The starting design is a 113-residue nanobody (VHH) directed at a bacterial PqqD family protein. Residues are numbered sequentially along each chain, without an antibody numbering scheme.

Target: MDPTQRYKINKEIVYREEDDGAFLFDPDSGNLKYMNPTGKETFLILKEKRDVGQAISHIHGQYPDVDQEQARKDVEIFLEQLKENGFISPQDNG

Starting design: DVQLQASGGGSVQAGGSLRLSCVASQNKFINHIFGWYRQVPGSQRERVALITNNARDFAGSVEGRFTISRDNAKNSIYLQMNNLKPEDSAVYYCRADGSGLYWGQGTQVTVSS

Structure prediction before any mutation:
């Protein structure tokens, strides 16, 4: 995944905080994705219009005992799931 | 407003099964998240299972043992709980999330070892 890629949150996606995470809900499709605390944090970084590399660096900084390559893989899998389920779209970089 | 009536709780031995029902006062399943949460005294409510018109979600502790379904004609959702364990003992609440957040009354589930 291109580390400079940014993503936008698709229109009409509902975000709800839970005690142990959050979920995303698309009322048009009915798609639902529960996010644990790490996934919630990654999503909020994208909501601030930061790129994939910044999200990986932030997550790795929070969990420094996790191998950097493993952190990258985990973030990229999570973002691909959000994209495939219609919660985020690539933002045009020009 | 949505009114929710939960039922089906009770006592069962470990390994047993129970089926919880939640009846909604209005037909709002299409654009709403419905589901079940549970709470033991002194703890926060925890997510058990959610259902939408297109998706289902389960907490890891119950995945493979619980299923969730709906019957739109009866405005009802159901939680089938199989292979119950003592740690499943809790008050179970149904919840609707849409134009607002609505909770049903709790129903007690007690699993004896």

The binder sits across the target's strands and adjoining loops. Its I33 (CDR1), L50 and T52 (CDR2) cover a hydrophobic patch formed by target F23, F25 and L32, while T52 and N54 hydrogen-bond to the target backbone at G30 and S29. In CDR3, R95 and D97 form salt bridges with target E18 and R16, respectively. From the framework, Y37 hydrogen-bonds to target E18 and R47 rests on target Y34.

All structures, and all gains, losses and ties in binding, are computed rather than measured. Each variant is built on and compared with the baseline, the best design up to that point.

## Variant 1: positions 31 and 97

Introducing N to G at position 31 and D to S at position 97 gives a predicted decline in binding. Binder N31 only grazes target F25 and P27 in the baseline, whereas D97 pairs with target R16. The variant has no reliable pose. Serine's lack of charge is a plausible cause, but the substitutions are not separated.

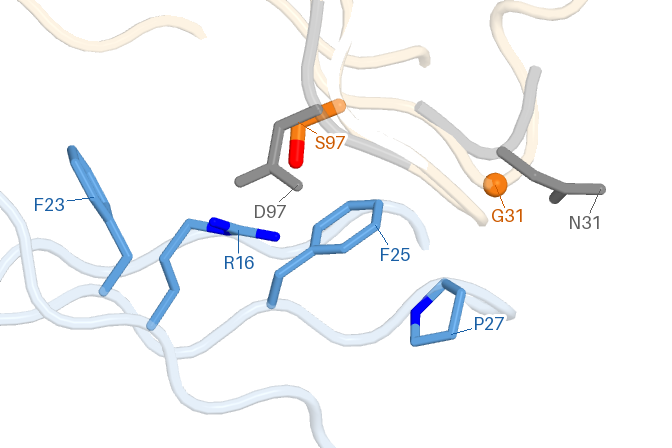
N to G at position 31 and D to S at position 97, with old side chains gray, new ones orange, and target R16, F23, F25 and P27 blue. Throughout, dashed lines are the polar contacts of just the one model drawn; only those that persist from model to model count as bonds in the text.

## Variant 2: position 50

The consequence of L to I at position 50 is weaker predicted binding. The leucine in CDR2 lies against target F23 and L32, and with isoleucine the binder cannot be placed confidently. Both are hydrophobic, so branching closer to the backbone probably fits this patch less well.

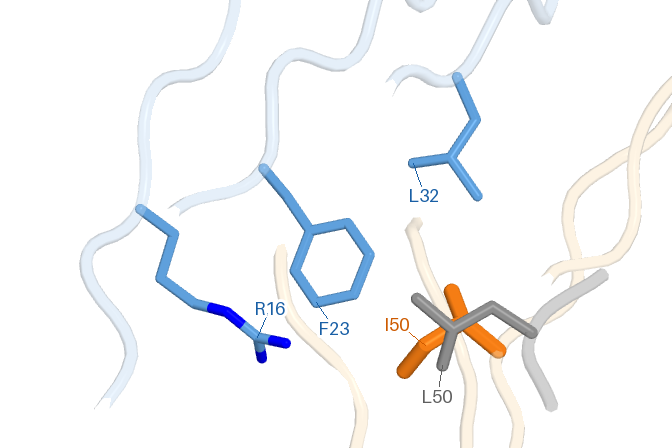
L to I at position 50, with target R16, F23 and L32.

## Variant 3: positions 57 and 97

Following D to S at position 57 and D to Y at position 97, the binder is expected to bind less tightly. Binder D57 is marginal to target L32 and Y34, while tyrosine removes the charge that pairs with target R16. That loss is the likelier cause, although the pose is uncertain and either substitution could contribute.

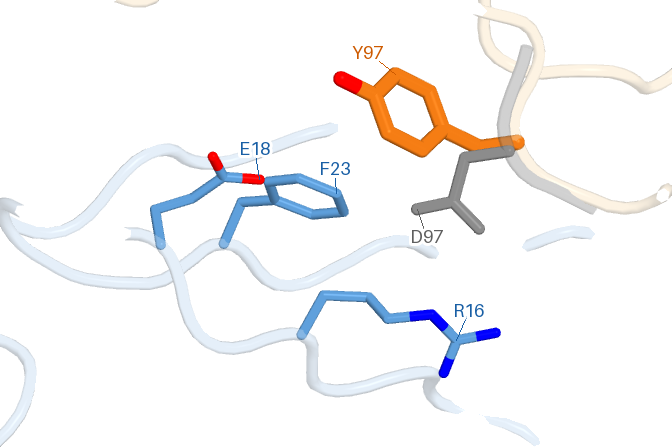
D to Y at position 97, overlaid on the baseline pose, with target R16, E18 and F23.

## Variant 4: position 98

Introducing G to T at position 98 gives essentially no shift in predicted binding. The CDR3 glycine just brushes target R16, and threonine finds no consistent partner. Binder N31 settles against target P27 without evident benefit, and the starting design remains the baseline.

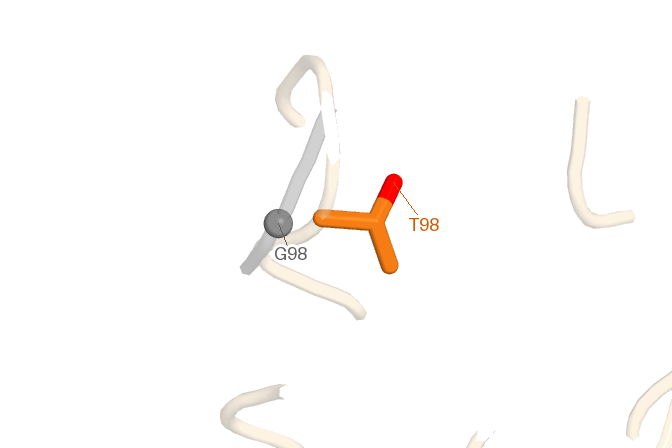
G to T at position 98, with no target residue near enough to be drawn.

## Variant 5: positions 33 and 95

The consequence of I to K at position 33 and R to F at position 95 is greatly weakened predicted binding, with no dependable pose. Lysine puts a charge where isoleucine meets target F23, F25 and L32, and phenylalanine cannot replace the salt bridge to target E18. Either could explain the loss.

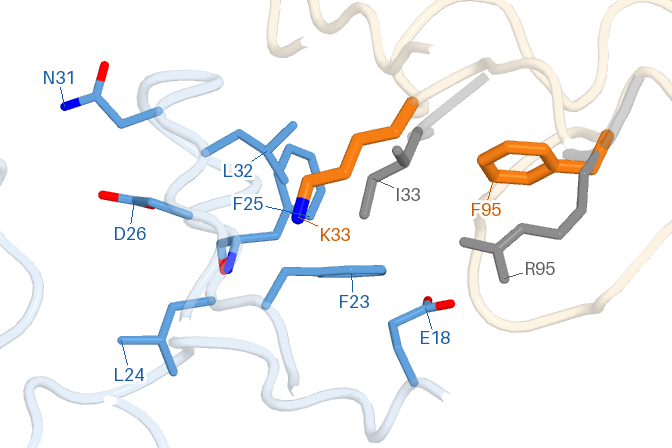
I to K at position 33 and R to F at position 95, overlaid on the baseline pose, with target E18, F23, F25 and L32.

## Variant 6: positions 52 and 97

Following T to L at position 52 and D to Q at position 97, the binder is predicted to bind less tightly. Threonine fits against target F25, G30 and L32 and hydrogen-bonds to the G30 backbone. Leucine is larger and has no hydroxyl, and glutamine offers target R16 no charge. The pose is unresolved, as is each substitution's share.

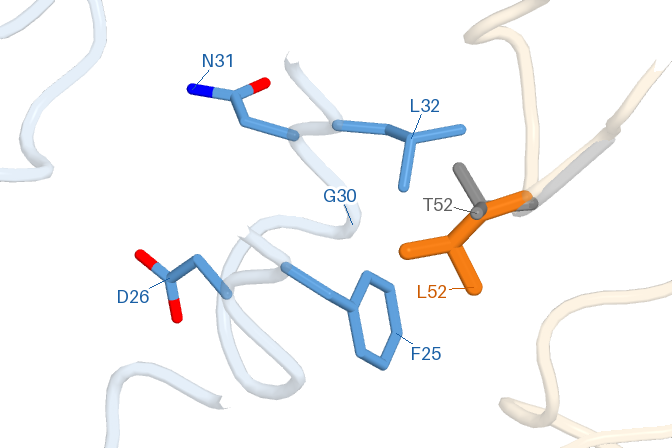
T to L at position 52, overlaid on the baseline pose, with target F25, G30 and L32.

## Variant 7: position 53

Introducing N to R at position 53 gives a predicted improvement in binding. The CDR2 asparagine scarcely reaches target S29 and G30, whereas arginine hydrogen-bonds to the backbone of target P27 and D28. Its length and hydrogen-bond donors appear to suit the carbonyls of this loop. This variant becomes the baseline.

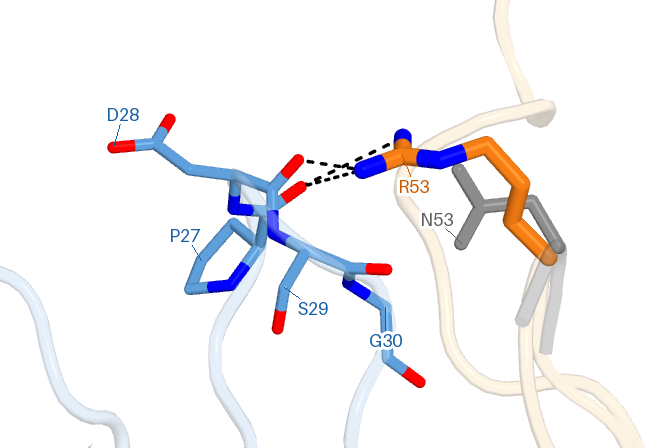
N to R at position 53, with target P27, D28, S29 and G30.

## Variant 8: positions 33 and 55

The consequence of I to F at position 33 and A to L at position 55 is much weaker predicted binding. In the baseline, binder I33 contacts target F25 and L32, and A55 lightly touches target G30 and L32. Both replacements add bulk around the same leucine, so crowding is possible, but no trustworthy pose emerges to confirm it.

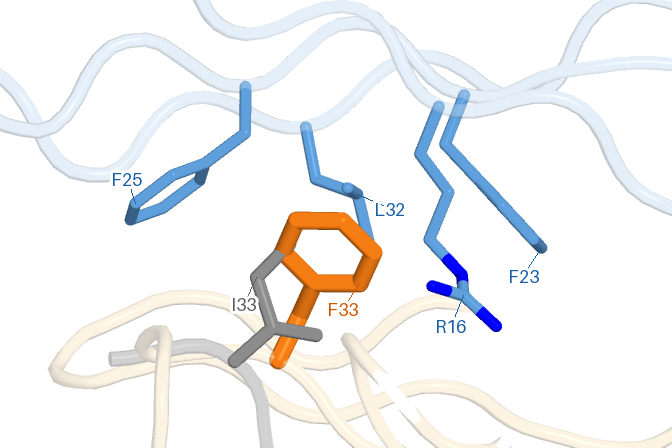
I to F at position 33, with target F23, F25 and L32.

## Variant 9: positions 56 and 98

Following R to I at position 56 and G to R at position 98, the binder is expected to bind far more tightly. Neither residue at position 56 holds a target contact, while R98 reaches target P27, which glycine does not.

Framework R47 also gains hydrogen bonds to target Y34 and, through its backbone, to target D19, although binder E46 now lies near the like-charged D19. The gain may therefore involve better seating of the whole binder. Both substitutions enter the baseline.

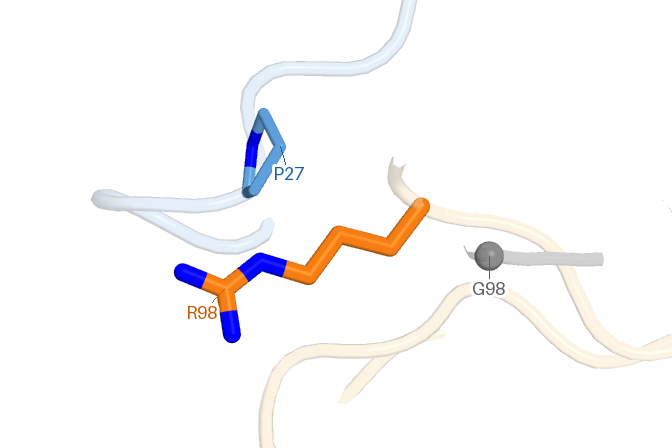
G to R at position 98, with target P27.

## Variant 10: position 33

Introducing I to L at position 33 leaves predicted binding about the same. Leucine keeps target F23 and F25 but loses L32, while binder R95 comes against target F23 and near the like-charged R16. An aliphatic side chain of equal size seems to serve, and the baseline keeps isoleucine.

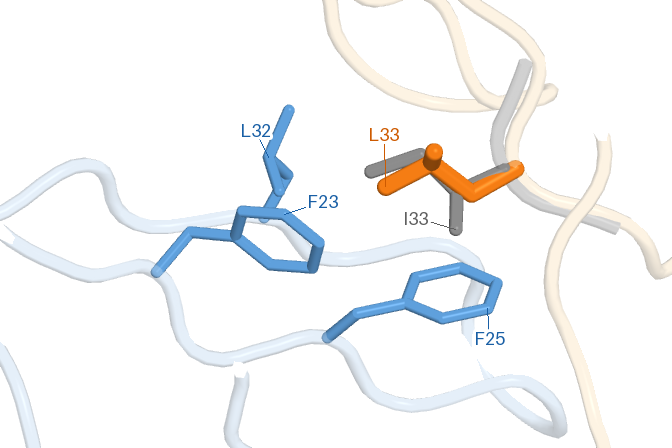
I to L at position 33, with target F23, F25 and L32.

## Variant 11: position 97

The consequence of D to V at position 97 is sharply weakened predicted binding. Valine rests on target F23 but gives up the salt bridge to target R16. Binder R47 also loses its bond to target D19, and R98 leaves target P27. This single substitution suggests that the charge pair helps hold the wider interface in place, consistent with the earlier variants lacking D97.

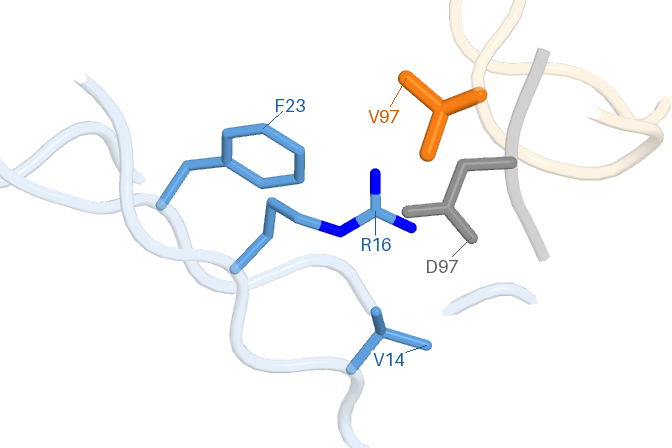
D to V at position 97, with target V14, R16 and F23.

## Variant 12: position 98

Following R to S at position 98, the binder is predicted to bind much less tightly. Serine no longer reaches target P27 and only skims R16. Binder I33 loses target L32, and the R47 bond to target D19 disappears. With I56 unchanged, this establishes a role for R98 in the model, probably through reach or charge that glycine, threonine and serine lack.

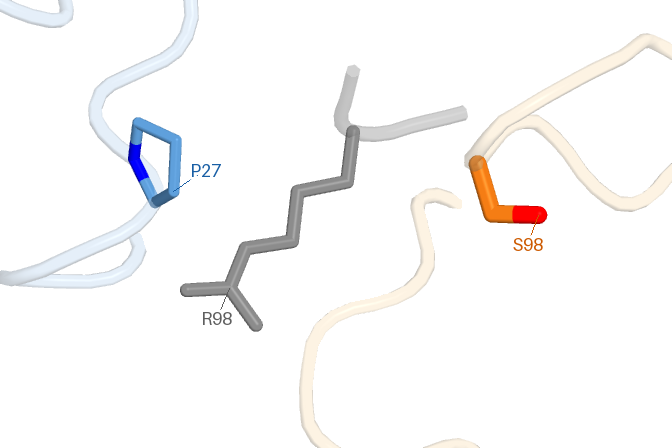
R to S at position 98, with target P27.

## Variant 13: positions 32 and 33

Introducing H to S at position 32 and I to L at position 33 gives no clear shift in predicted binding. Position 32 remains peripheral to target F25, and leucine again covers target F23 and F25 without L32. Binder L101 gains contact with target R16 while R98 loses target P27, so that proline contact may not fully explain the arginine's value. The baseline stands.

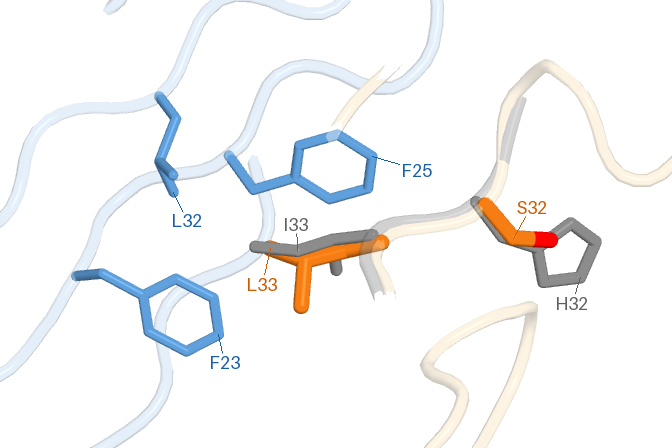
H to S at position 32 and I to L at position 33, with target F23, F25 and L32.

## Variant 14: positions 31 and 53

The consequence of N to Y at position 31 and R to G at position 53 is a large loss of predicted binding, without a credible pose. Glycine removes a side chain that bonds to the target D28 backbone and lies along S29 and G30. Tyrosine may also be too large where asparagine grazes target F25 and P27.

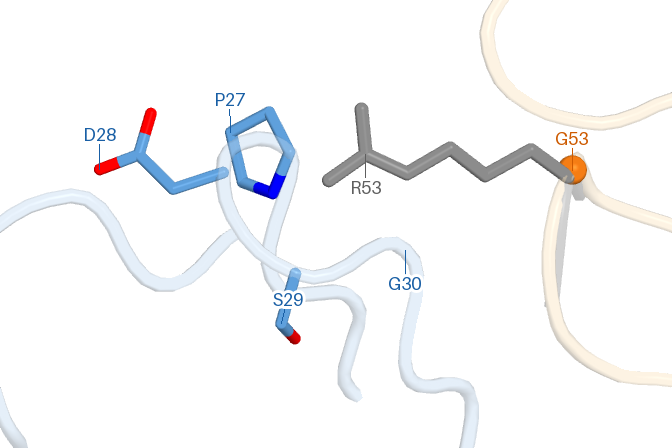
R to G at position 53, with target P27, D28, S29 and G30.

## Variant 15: positions 57 and 99

Following D to N at position 57 and S to K at position 99, the binder is expected to bind more tightly. Asparagine lies on target Y34 as aspartate does, and lysine has no stable contact in place of serine's slight one with target R16. Binder N31 gains a hydrogen bond to the target P27 backbone.

The substituted residues' contacts do not explain the gain, though a more positive binder may complement the target's acidic loops. Both substitutions are carried forward.

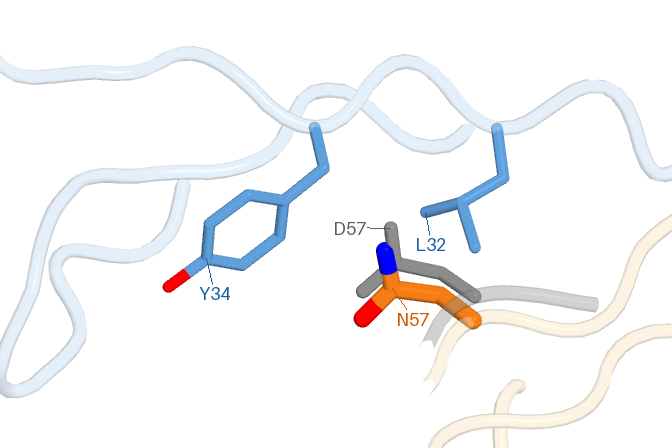
D to N at position 57, with target L32 and Y34.

## Variant 16: position 54

Introducing N to R at position 54 leaves predicted binding essentially unchanged. Asparagine hydrogen-bonds to target N31 and the S29 backbone, while arginine simply lies against target S29 and G30. These bonds appear dispensable or compensated, and added positive charge brings no advantage here. The baseline retains N54.

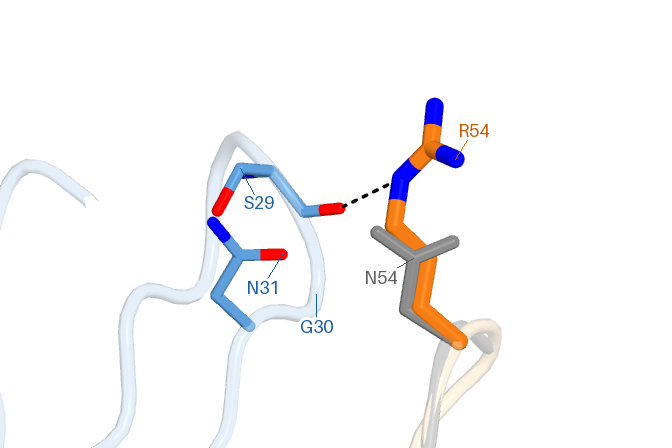
N to R at position 54, with target S29, G30 and N31.

## Variant 17: positions 33 and 52

The consequence of I to S at position 33 and T to I at position 52 is far weaker predicted binding, with no settled pose. Serine offers little to target F23, F25 and L32, and isoleucine lacks the hydroxyl available to bond with the target G30 backbone. Both plausibly disrupt the same patch.

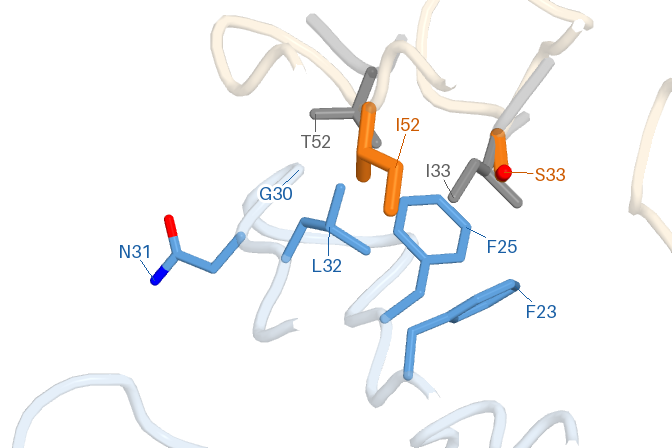
I to S at position 33 and T to I at position 52, overlaid on the baseline pose, with target F23, F25, G30 and L32.

## Variant 18: position 97

Following D to V at position 97, now on the baseline carrying N57 and K99, the binder is predicted to bind far less tightly. Valine cannot pair with target R16, and this time the binder has no well-defined placement. The added substitutions evidently do not make up for the aspartate.

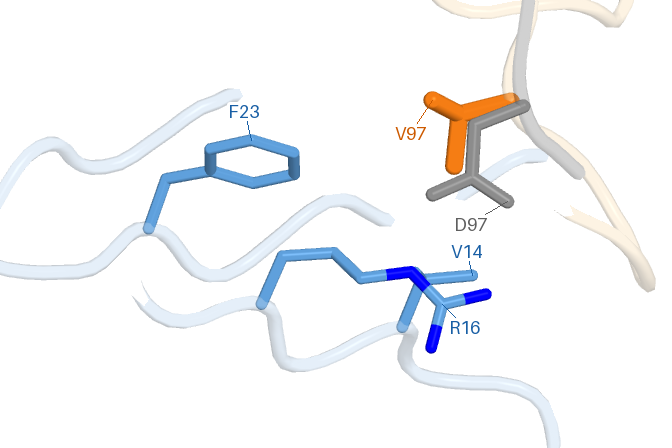
D to V at position 97, overlaid on the baseline pose, with target V14, R16 and F23.

## The resulting design

Variant 15 is the best overall, with a confidently modelled interface and much stronger predicted binding than the start. It carries R53, I56, N57, R98 and K99.

Final design: DVQLQASGGGSVQAGGSLRLSCVASQNKFINHIFGWYRQVPGSQRERVALITRNAINFAGSVEGRFTISRDNAKNSIYLQMNNLKPEDSAVYYCRADRKGLYWGQGTQVTVSS

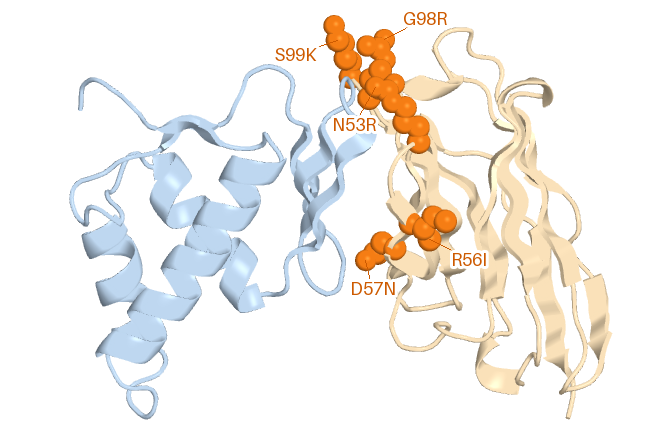
The final complex, with the target pale blue, the binder pale orange and side chains that differ from the start as orange spheres.

The predictions favor a close aliphatic fit over target F23, F25 and L32: isoleucine or leucine at binder position 33, leucine at 50, and the small, hydroxyl-bearing T52 beside them. They favor aspartate at 97 against target R16, with R95 and Y37 retained against target E18 and R47 against target D19, D20 and Y34. Arginines at 53 and 98 are preferred for reaching the target's P27 to G30 loop, while position 54 accepts asparagine or arginine. I56, N57 and K99 come from paired substitutions, so their individual value is unknown.

The clearest changes to avoid are removing the charge at 97, shortening R98 to serine and placing isoleucine at 50. Paired substitutions also argue, less directly, against polar or aromatic residues at 33, larger hydrophobic residues at 52, and the loss of R53 or R95.